The target was the ribosome assembly RNA-binding protein YhbY from Burkholderiales.

Target sequence: MAELSLTPRERRTLAARAHELKPVVLLGAAGLTDMVLREIDRALVAHQLVKVRVPDDDREQRTRIFTTVVEQLSAARVQSIGKTIVLFRPSPESEEKEERGGRSNARPDERLRSAKNRR

Starting minibinder sequence: MEFFKRRLREFYEENAREFRRLNVPGEMVARLVAFRFIQLIRELRRRARSEEDRRFLREFLREFMEFYRKNRHAPSKDEYLRELRRFFEEFLRR

The predicted pose of the binder on its target:
Amino acid sequence: MAELSLTPRERRTLAARAHELKPVVLLGAAGLTDMVLREIDRALVAHQLVKVRVPDDDREQRTRIFTTVVEQLSAARVQSIGKTIVLFRPSPESEEKEERGGRSNARPDERLRSAKNRR
Amino acid sequence: MEFFKRRLREFYEENAREFRRLNVPGEMVARLVAFRFIQLIRELRRRARSEEDRRFLREFLREFMEFYRKNRHAPSKDEYLRELRRFFEEFLRR
């Protein structure tokens, strides 16, 4: 598997968007398990831009985990600050839906789910 | 209209040059190029002033997404880039 390569400008734009995010996945004592990888994958499908908490005190281990995740999931690294990593994997279908119908006459609850998911 | 076509041609050329030199999966290229394309269309639509320009951009997005869905599973990156070239050349010739 290969890591997605972002331009410096893309990385900066995504990092700015990530500032307000809360971690949606937290690694536990078992670290990066297959179940955790599936959880991160699901989050990337849903949100494209995902923050993951890696509570390992060892900086080199955190870097290894980041690398493994982006390679395994074909994602891009956006930033790593402290014990938090930020990942991006594009979902063109989700972006198309926002562009074509983000302001459509969809039901209010449906609009809330799709229209407010800006990335 | 020529401004938008130039930006779209530049978009294609830049991405094709970037990925031609890399050994990466075709689906990865397809996904990233499509994401970038939609971002560009969004930017260009904010700048469009005529209905003709808006219609052009709307149709380009629709046809590009049809292209993406049909070709995203191409056997290789090189095959995807060949199809991408054909799509952009044909559409921008209009």
């Amino acid at each position: 598997m290969a890591e997605l390569s972002l331009t410096p400008r893309e990385r900066r734009t995504l990092a700015a968007r990530a500032h307000e995010l809360k971690p949606v996945v937290l690694l536990g004592a078992a670290g990066l398990t297959d179940m955790v990888l599936r959880e991160i994958d699901r989050a990337l499908v849903a949100h494209q831009l995902v923050k993951v908490r890696v509570p390992d005190d060892d900086r080199e281990q955190r870097t290894r985990i980041f690398t493994t995740v982006v390679e395994q999931l074909s994602a891009a690294r956006v930033q790593s600050i402290g014990k938090t990593i930020v990942l991006f994997r594009p979902s063109p279908e989700s972006e198309e839906k926002e562009e074509r119908g983000g302001r459509s006459n969809a039901r209010p609850d449906e609009r809330l789910r799709s229209a407010k998911n800006r990335r | 209209m020529e401004f938008f076509k130039r930006r779209l041609r530049e978009f294609y050329e830049e991405n094709a040059r970037e990925f031609r030199r890399l050994n990466v999966p075709g689906e990865m290229v397809a996904r990233l190029v499509a994401f970038r394309f939609i971002q560009l269309i969004r930017e260009l639509r904010r700048r469009a002033r005529s209905e003709e320009d808006r219609r052009f951009l709307r149709e380009f997005l629709r046809e590009f997404m049809e292209f993406y869905r049909k070709n995203r599973h191409a056997p290789s990156k090189d095959e995807y880039l060949r199809e991408l070239r054909r799509f952009f050349e044909e559409f921008l010739r209009r």

All structures and binding outcomes described here were computational predictions, and none was measured.

The first design changed binder isoleucine 38 to leucine and glutamine 39 to threonine, and predicted affinity fell below that of the starting binder, which remained the reference. Leu38 still lay against target Pro92 and Glu95 but no longer reached Glu96, while Thr39 lost the hydrogen bond to target Glu95, probably by being too short. Binder Arg31 also came away from target Pro92. Either of these helix 2 mutations could have been responsible.

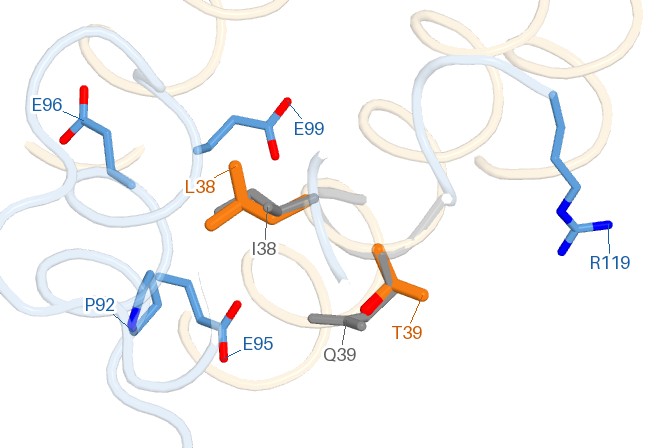
Isoleucine 38 to leucine and glutamine 39 to threonine, with old side chains gray, new ones orange, and target residues, including Pro92, Glu95 and Glu96, blue. Each close-up shows one of several predicted models, with close polar atoms joined by dashes; a bond that most other predictions lack is treated as absent in the text.

When binder asparagine 23 was changed to aspartate, modelled recognition of the target continued much as before. This loop position had no stable partner, and the aspartate only grazed target Ala2, so the new charge seemed to have little to act on. The mutation was not kept.

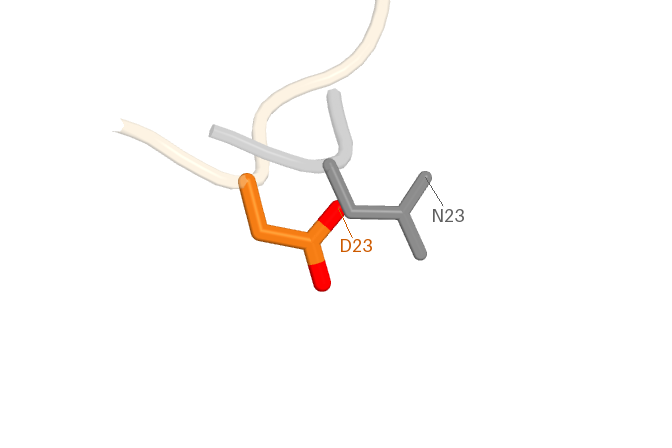
Asparagine 23 to aspartate, with no target residue near enough to draw.

Changing binder arginine 45 to tyrosine and tyrosine 68 to leucine was strongly negative for computed binding, and no reliable complex emerged. In the reference, Arg45 on helix 2 formed a salt bridge with target Glu99, and Tyr68 on helix 3 rested on target Pro92. The design gave up both a complementary charge and an aromatic ring suited to proline, and their costs could not be separated.

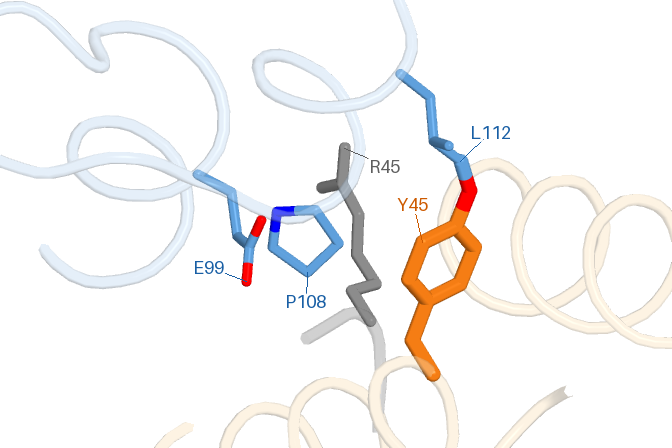
Arginine 45 to tyrosine, with target Glu99, Pro108 and Leu112.

Judged against the reference, binder arginine 36 to glutamate with arginine 69 to lysine greatly diminished predicted binding. The arginines, on helices 2 and 3, had formed salt bridges with target Glu10 and Glu96, respectively, and the mutant could not be placed with confidence. Lysine retains the positive charge whereas glutamate reverses it, which made position 36 the likelier cause.

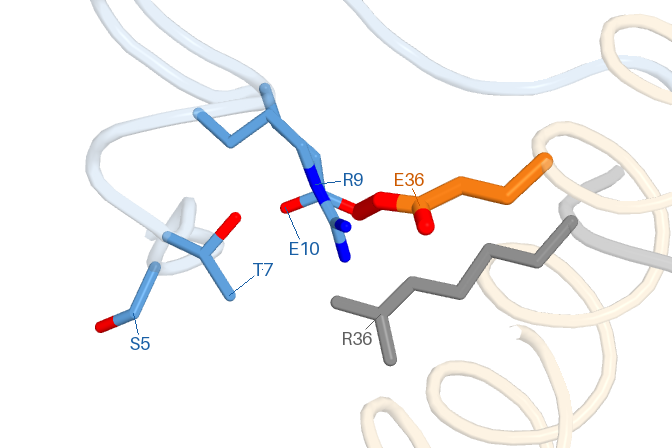
Arginine 36 to glutamate, with target Ser5, Thr7, Arg9 and Glu10.

With asparagine 23 to aspartate and arginine 72 to lysine, the binder was predicted to be on par with the reference. Asp23 found no lasting partner, and Lys72 on helix 3 maintained the salt bridge to target Glu93, suggesting that either basic side chain served there. Binder Arg31 also moved away from the like charge of target Arg89, without evident benefit. Neither mutation was carried forward.

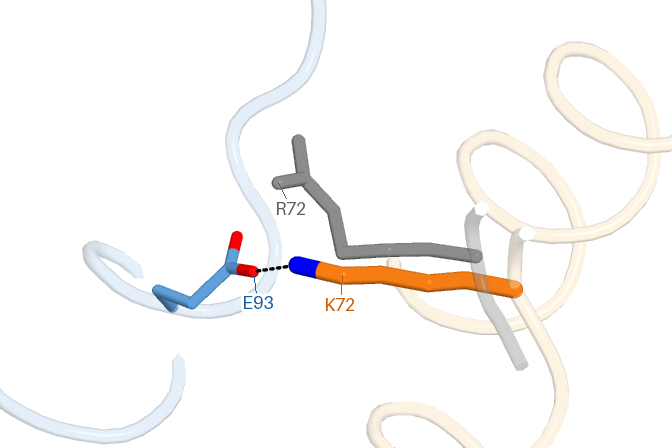
Arginine 72 to lysine, with target Glu93.

Engineered into the reference, phenylalanine 35 to glutamate and methionine 65 to isoleucine sharply loosened modelled binding and left no trustworthy arrangement. Binder Phe35 had nestled against target Phe88, Pro90 and Glu95, and binder Met65 against target Pro92 and Glu96. A carboxylate would plausibly be unwelcome among nonpolar rings and beside another acid, although the branched isoleucine may also have contributed.

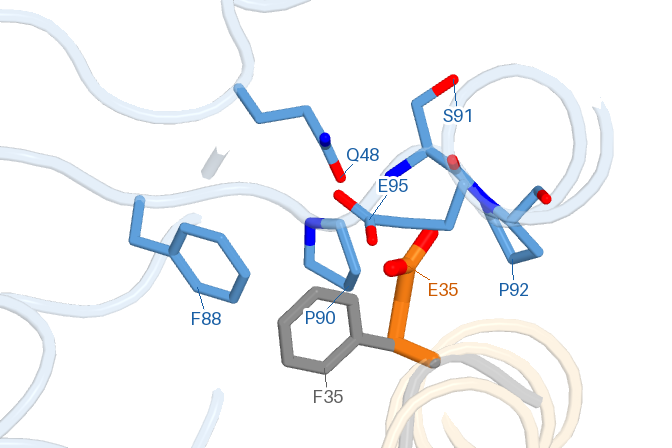
Phenylalanine 35 to glutamate, laid onto the earlier pose, with target residues including Phe88, Pro90 and Glu95.

Introduced into the binder, leucine 61 to glutamate gave a lower predicted affinity. Leu61 on helix 3 had leaned on target Glu99, and its replacement brought negative charge close to that acid. The binder shifted, and its Arg36 stopped packing against target Glu10. Charge repulsion was a likely explanation.

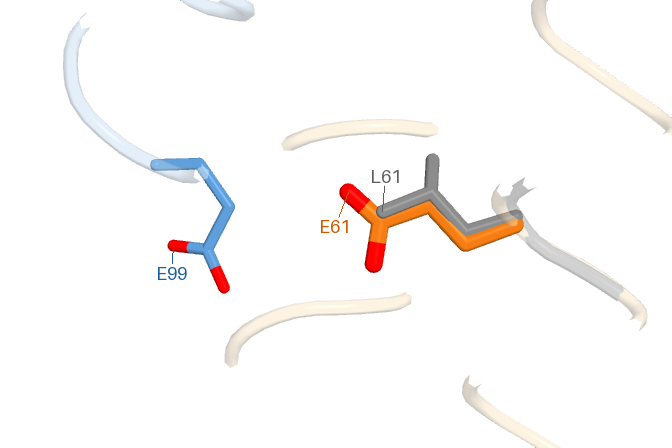
Leucine 61 to glutamate beside target Glu99, with the old binder laid onto the new pose.

When binder methionine 28 was changed to serine and leucine 61 to lysine, predicted recognition was essentially unaltered. Ser28 only brushed target Leu4 and Ser74, where methionine had packed against Leu4. Lys61 gained a salt bridge to target Glu99, but binder Arg42 lost its own bridge to that residue, and binder Met65 left target Pro92. The lysine may simply have taken over an existing partner, or gains and losses may have cancelled. The reference stayed the same.

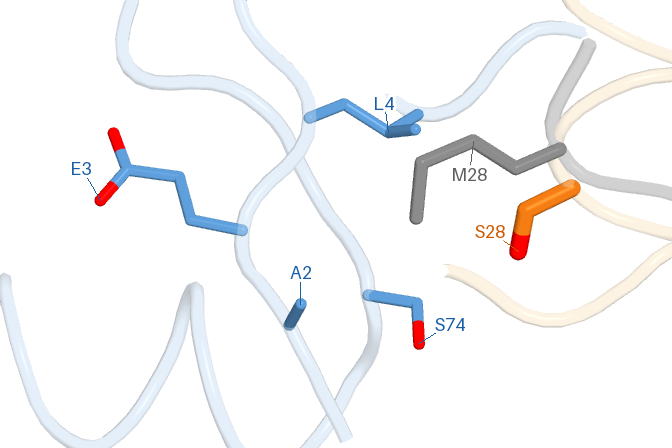
Methionine 28 to serine, with target Ala2, Glu3, Leu4 and Ser74.

Binder arginine 36 to methionine was strongly negative for computed binding, leaving the docking uncertain. Methionine offers a long, flexible side chain but cannot replace the salt bridge to target Glu10. This suggested that the position needed arginine's charged, hydrogen-bonding tip.

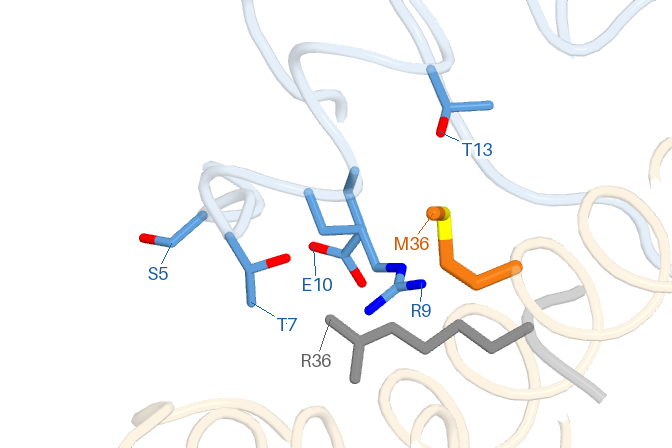
Arginine 36 to methionine, with target residues including Arg9, Glu10 and Thr13.

Compared with the reference, binder isoleucine 38 to asparagine conferred much weaker predicted binding, with no convincing placement on the target. Ile38 had fitted against target Pro92, Glu95 and Glu96. A polar amide was probably a poor match for the proline ring and the carbon stems of the glutamates, and asparagine may also have destabilized helix 2.

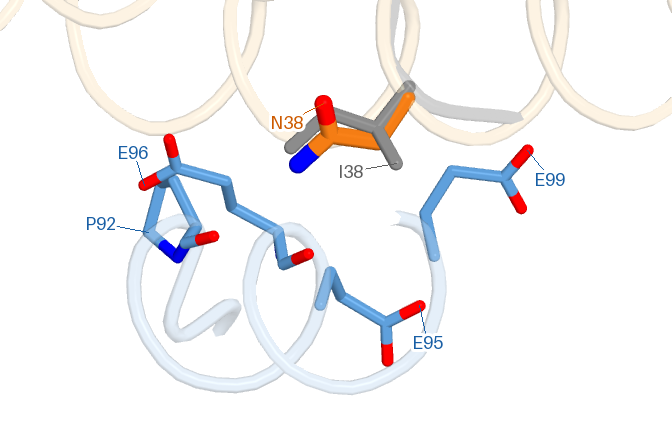
Isoleucine 38 to asparagine, laid onto the earlier pose, with target Pro92, Glu95, Glu96 and Glu99.

With arginine 36 to tyrosine and arginine 42 to glutamate, the binder was expected to hold far more loosely than the reference, and no dependable complex was obtained. Tyrosine could not form the salt bridge to target Glu10, and the acid at position 42, further along helix 2, replaced a side chain that had bridged target Glu95 and Glu99. Both were plausible liabilities, and their shares remained unknown.

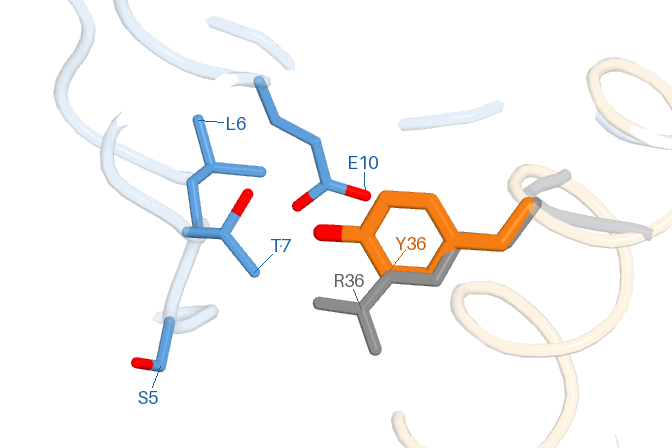
Arginine 36 to tyrosine, laid onto the earlier pose, with target Ser5, Leu6, Thr7 and Glu10.

Built into the reference, isoleucine 38 to glutamate greatly loosened computed binding and left the binder's position in doubt. The mutation exchanged a nonpolar contact with target Pro92 for a negative charge at a site flanked by target Glu95 and Glu96. Since neutral asparagine had also fared badly, lost hydrophobic packing was a likely common cause, perhaps compounded here by repulsion.

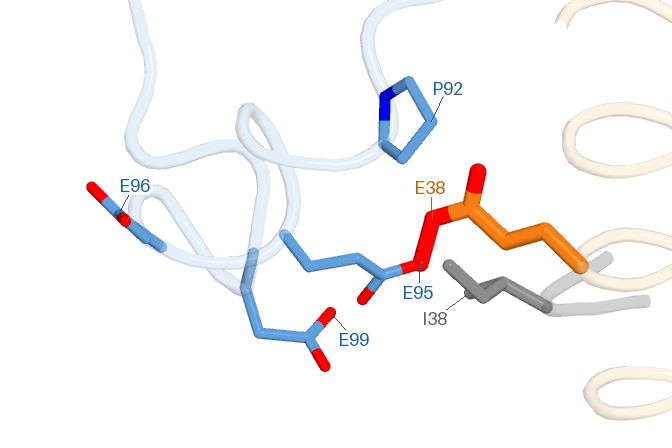
Isoleucine 38 to glutamate, with target Pro92, Glu95, Glu96 and Glu99.

Introducing leucine 32 to valine into the binder compromised predicted affinity. Leu32 on helix 2 had touched target Leu4 and Pro90, whereas the shorter valine met target Leu73 in a shifted complex. The binder's loop gained a backbone hydrogen bond from Asn23 to target Asp34, and its Val24 and Pro25 settled on target Arg38. Meanwhile, binder Met28 left target Leu4, and binder Arg31 left target Pro90 and Pro92. The new contacts apparently did not repay the lost ones.

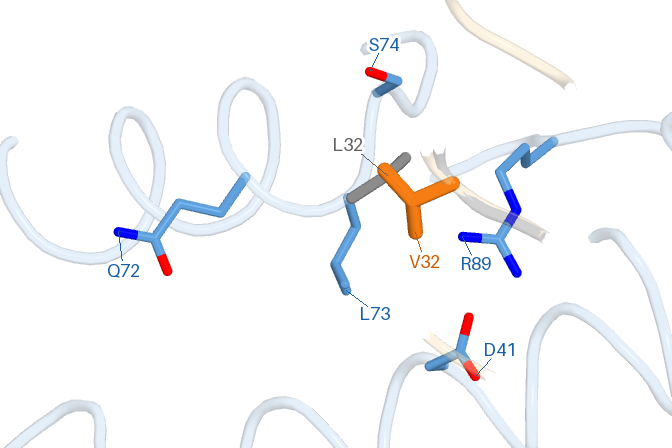
Leucine 32 to valine, with the old binder laid onto the new pose and target residues including Gln72, Leu73 and Ser74.

When binder arginine 36 was changed to glutamate on its own, modelled recognition deteriorated severely, and no credible complex formed. An acid now occupied the position that had paired with target Glu10. This mutation was therefore sufficient for a large loss without Lys69, and it fitted the inference from methionine that arginine's polar, positive tip mattered.

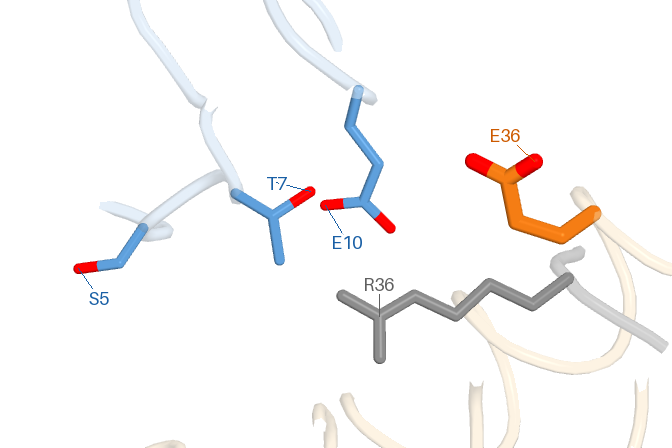
Arginine 36 to glutamate, with target Ser5, Thr7 and Glu10.

Changing binder phenylalanine 35 to leucine and isoleucine 38 to valine was strongly positive for computed binding, and this design became the reference. The binder shifted, with Leu35 leaving target Phe88 and Pro90 for Ser74, Arg89 and Pro92 while keeping Glu95. Val38 retained only target Glu95. Binder Leu22 and the backbone of Asn23 engaged target Asp34, and binder Val24 met target Arg38. In exchange, binder Met28 and Leu32 left target Leu4, and binder Arg31 left target Pro90.

Smaller but still hydrophobic side chains may have let helix 2 seat better, although neither mutation could be credited alone. Similar loop contacts had appeared with Val32, so they were unlikely to be the whole explanation.

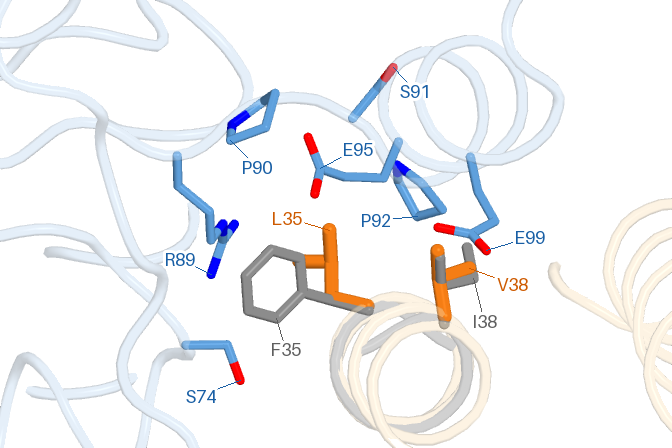
Phenylalanine 35 to leucine and isoleucine 38 to valine, with the old binder laid onto the new pose and target residues including Ser74, Arg89, Pro92 and Glu95.

Judged against the new reference, binder glutamine 39 to arginine made no appreciable difference to predicted binding. Arg39 turned the hydrogen bond with target Glu95 into a salt bridge, hydrogen-bonded to the backbone of target Ala2 and Ser74, and lay against Leu4 and Ser74. However, binder Leu22, Leu35 and Arg36 lost packing with target Asp34, Ser74 and Ala2, respectively. The trade appeared even, and Gln39 was retained.

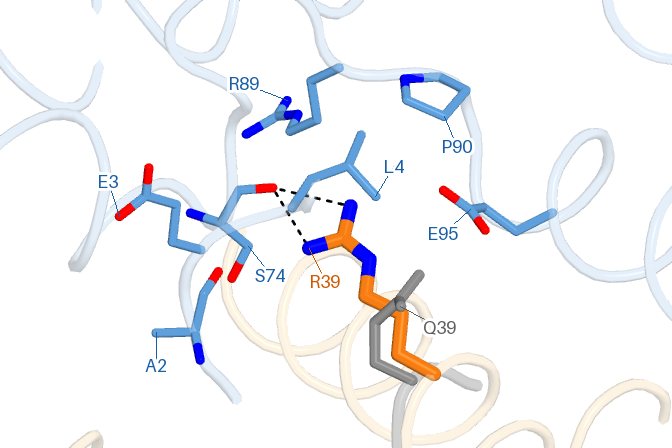
Glutamine 39 to arginine, with target residues including Ala2, Leu4, Ser74 and Glu95.

With proline 25 to arginine and arginine 42 to asparagine, the binder was predicted to be far weaker than the reference. Pro25 had rested on target Arg38, where Arg25 now faced a like charge. Asn42 touched target Glu99 and hydrogen-bonded to the backbone of Glu95, but both salt bridges were gone. The binder moved, its loop losing contacts with target Asp34 and Arg38 as its Phe19, Leu22 and Val24 gathered on target Met1. Repulsion and lost attraction could both have contributed.

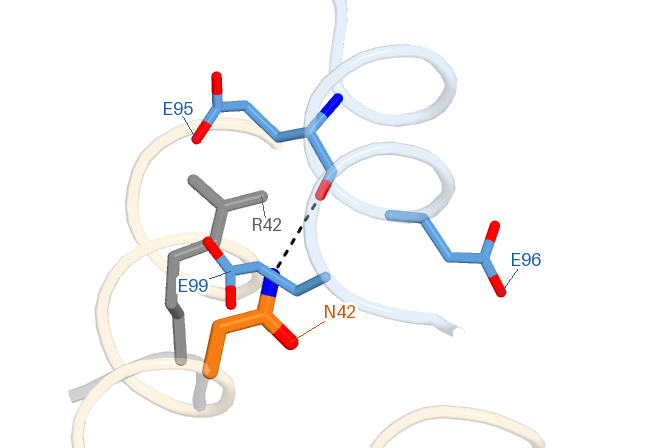
Arginine 42 to asparagine, with the old binder laid onto the new pose and target Glu95, Glu96 and Glu99.

Engineered into the reference, glutamate 18 to histidine tightened modelled binding and was kept. Glu18 on binder helix 1 had only skimmed target Gln72, and His18 made similarly faint contact with target Met1 and Gln72. Binder Leu22 and Arg36 lost their packing with target Asp34 and Ala2, respectively. These contacts did not explain the gain.

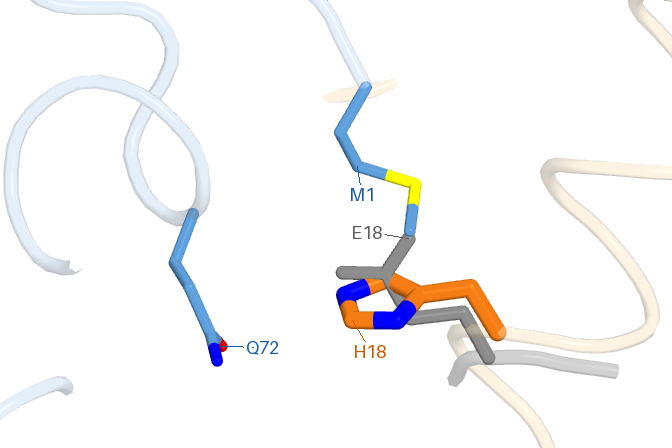
Glutamate 18 to histidine, with target Met1 and Gln72.

The best design carried glutamate 18 to histidine, phenylalanine 35 to leucine and isoleucine 38 to valine. It was predicted to bind far better than the starting binder, with a confidently modelled interface.

Final sequence: MEFFKRRLREFYEENARHFRRLNVPGEMVARLVALRFVQLIRELRRRARSEEDRRFLREFLREFMEFYRKNRHAPSKDEYLRELRRFFEEFLRR

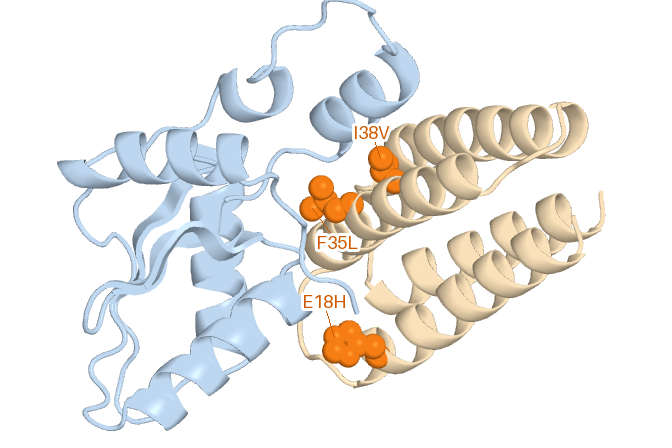
The whole final complex, with the target pale blue, the binder pale orange, and the side chains that differ from the start as orange spheres.

The predictions favored a binder that surrounded target Pro92 with nonpolar surface, supplied by Ala34, Leu35, Met65 and Tyr68. Modest hydrophobic side chains did best at binder positions 35 and 38, as leucine and valine together. Beside this patch, the target's acidic stretch suited positive charge: binder Arg42, Arg45 and Arg69 bridged target Glu95, Glu96 and Glu99 between them, and either glutamine or arginine served at position 39.

Arginine was also favored at binder position 36, although it was only varied while paired with target Glu10, and it ended up hydrogen-bonded to target Ser74 and the backbone of Glu71 and Gln72. Binder Asn23, Val24, Pro25, Met28 and Arg31 extended the interface along the target helix from Asp34 to Val45, with binder Leu32 on target Leu73. Histidine was preferred to glutamate at position 18, for unclear reasons. The predictions disfavored acids at binder positions 36, 38 and 61, methionine at 36, asparagine at 38 and, in the starting binder, valine at 32. Designs that removed Arg42, Arg45, Tyr68 or Pro25, or placed an acid at 35, also fared badly, though each of those changes came with a second mutation.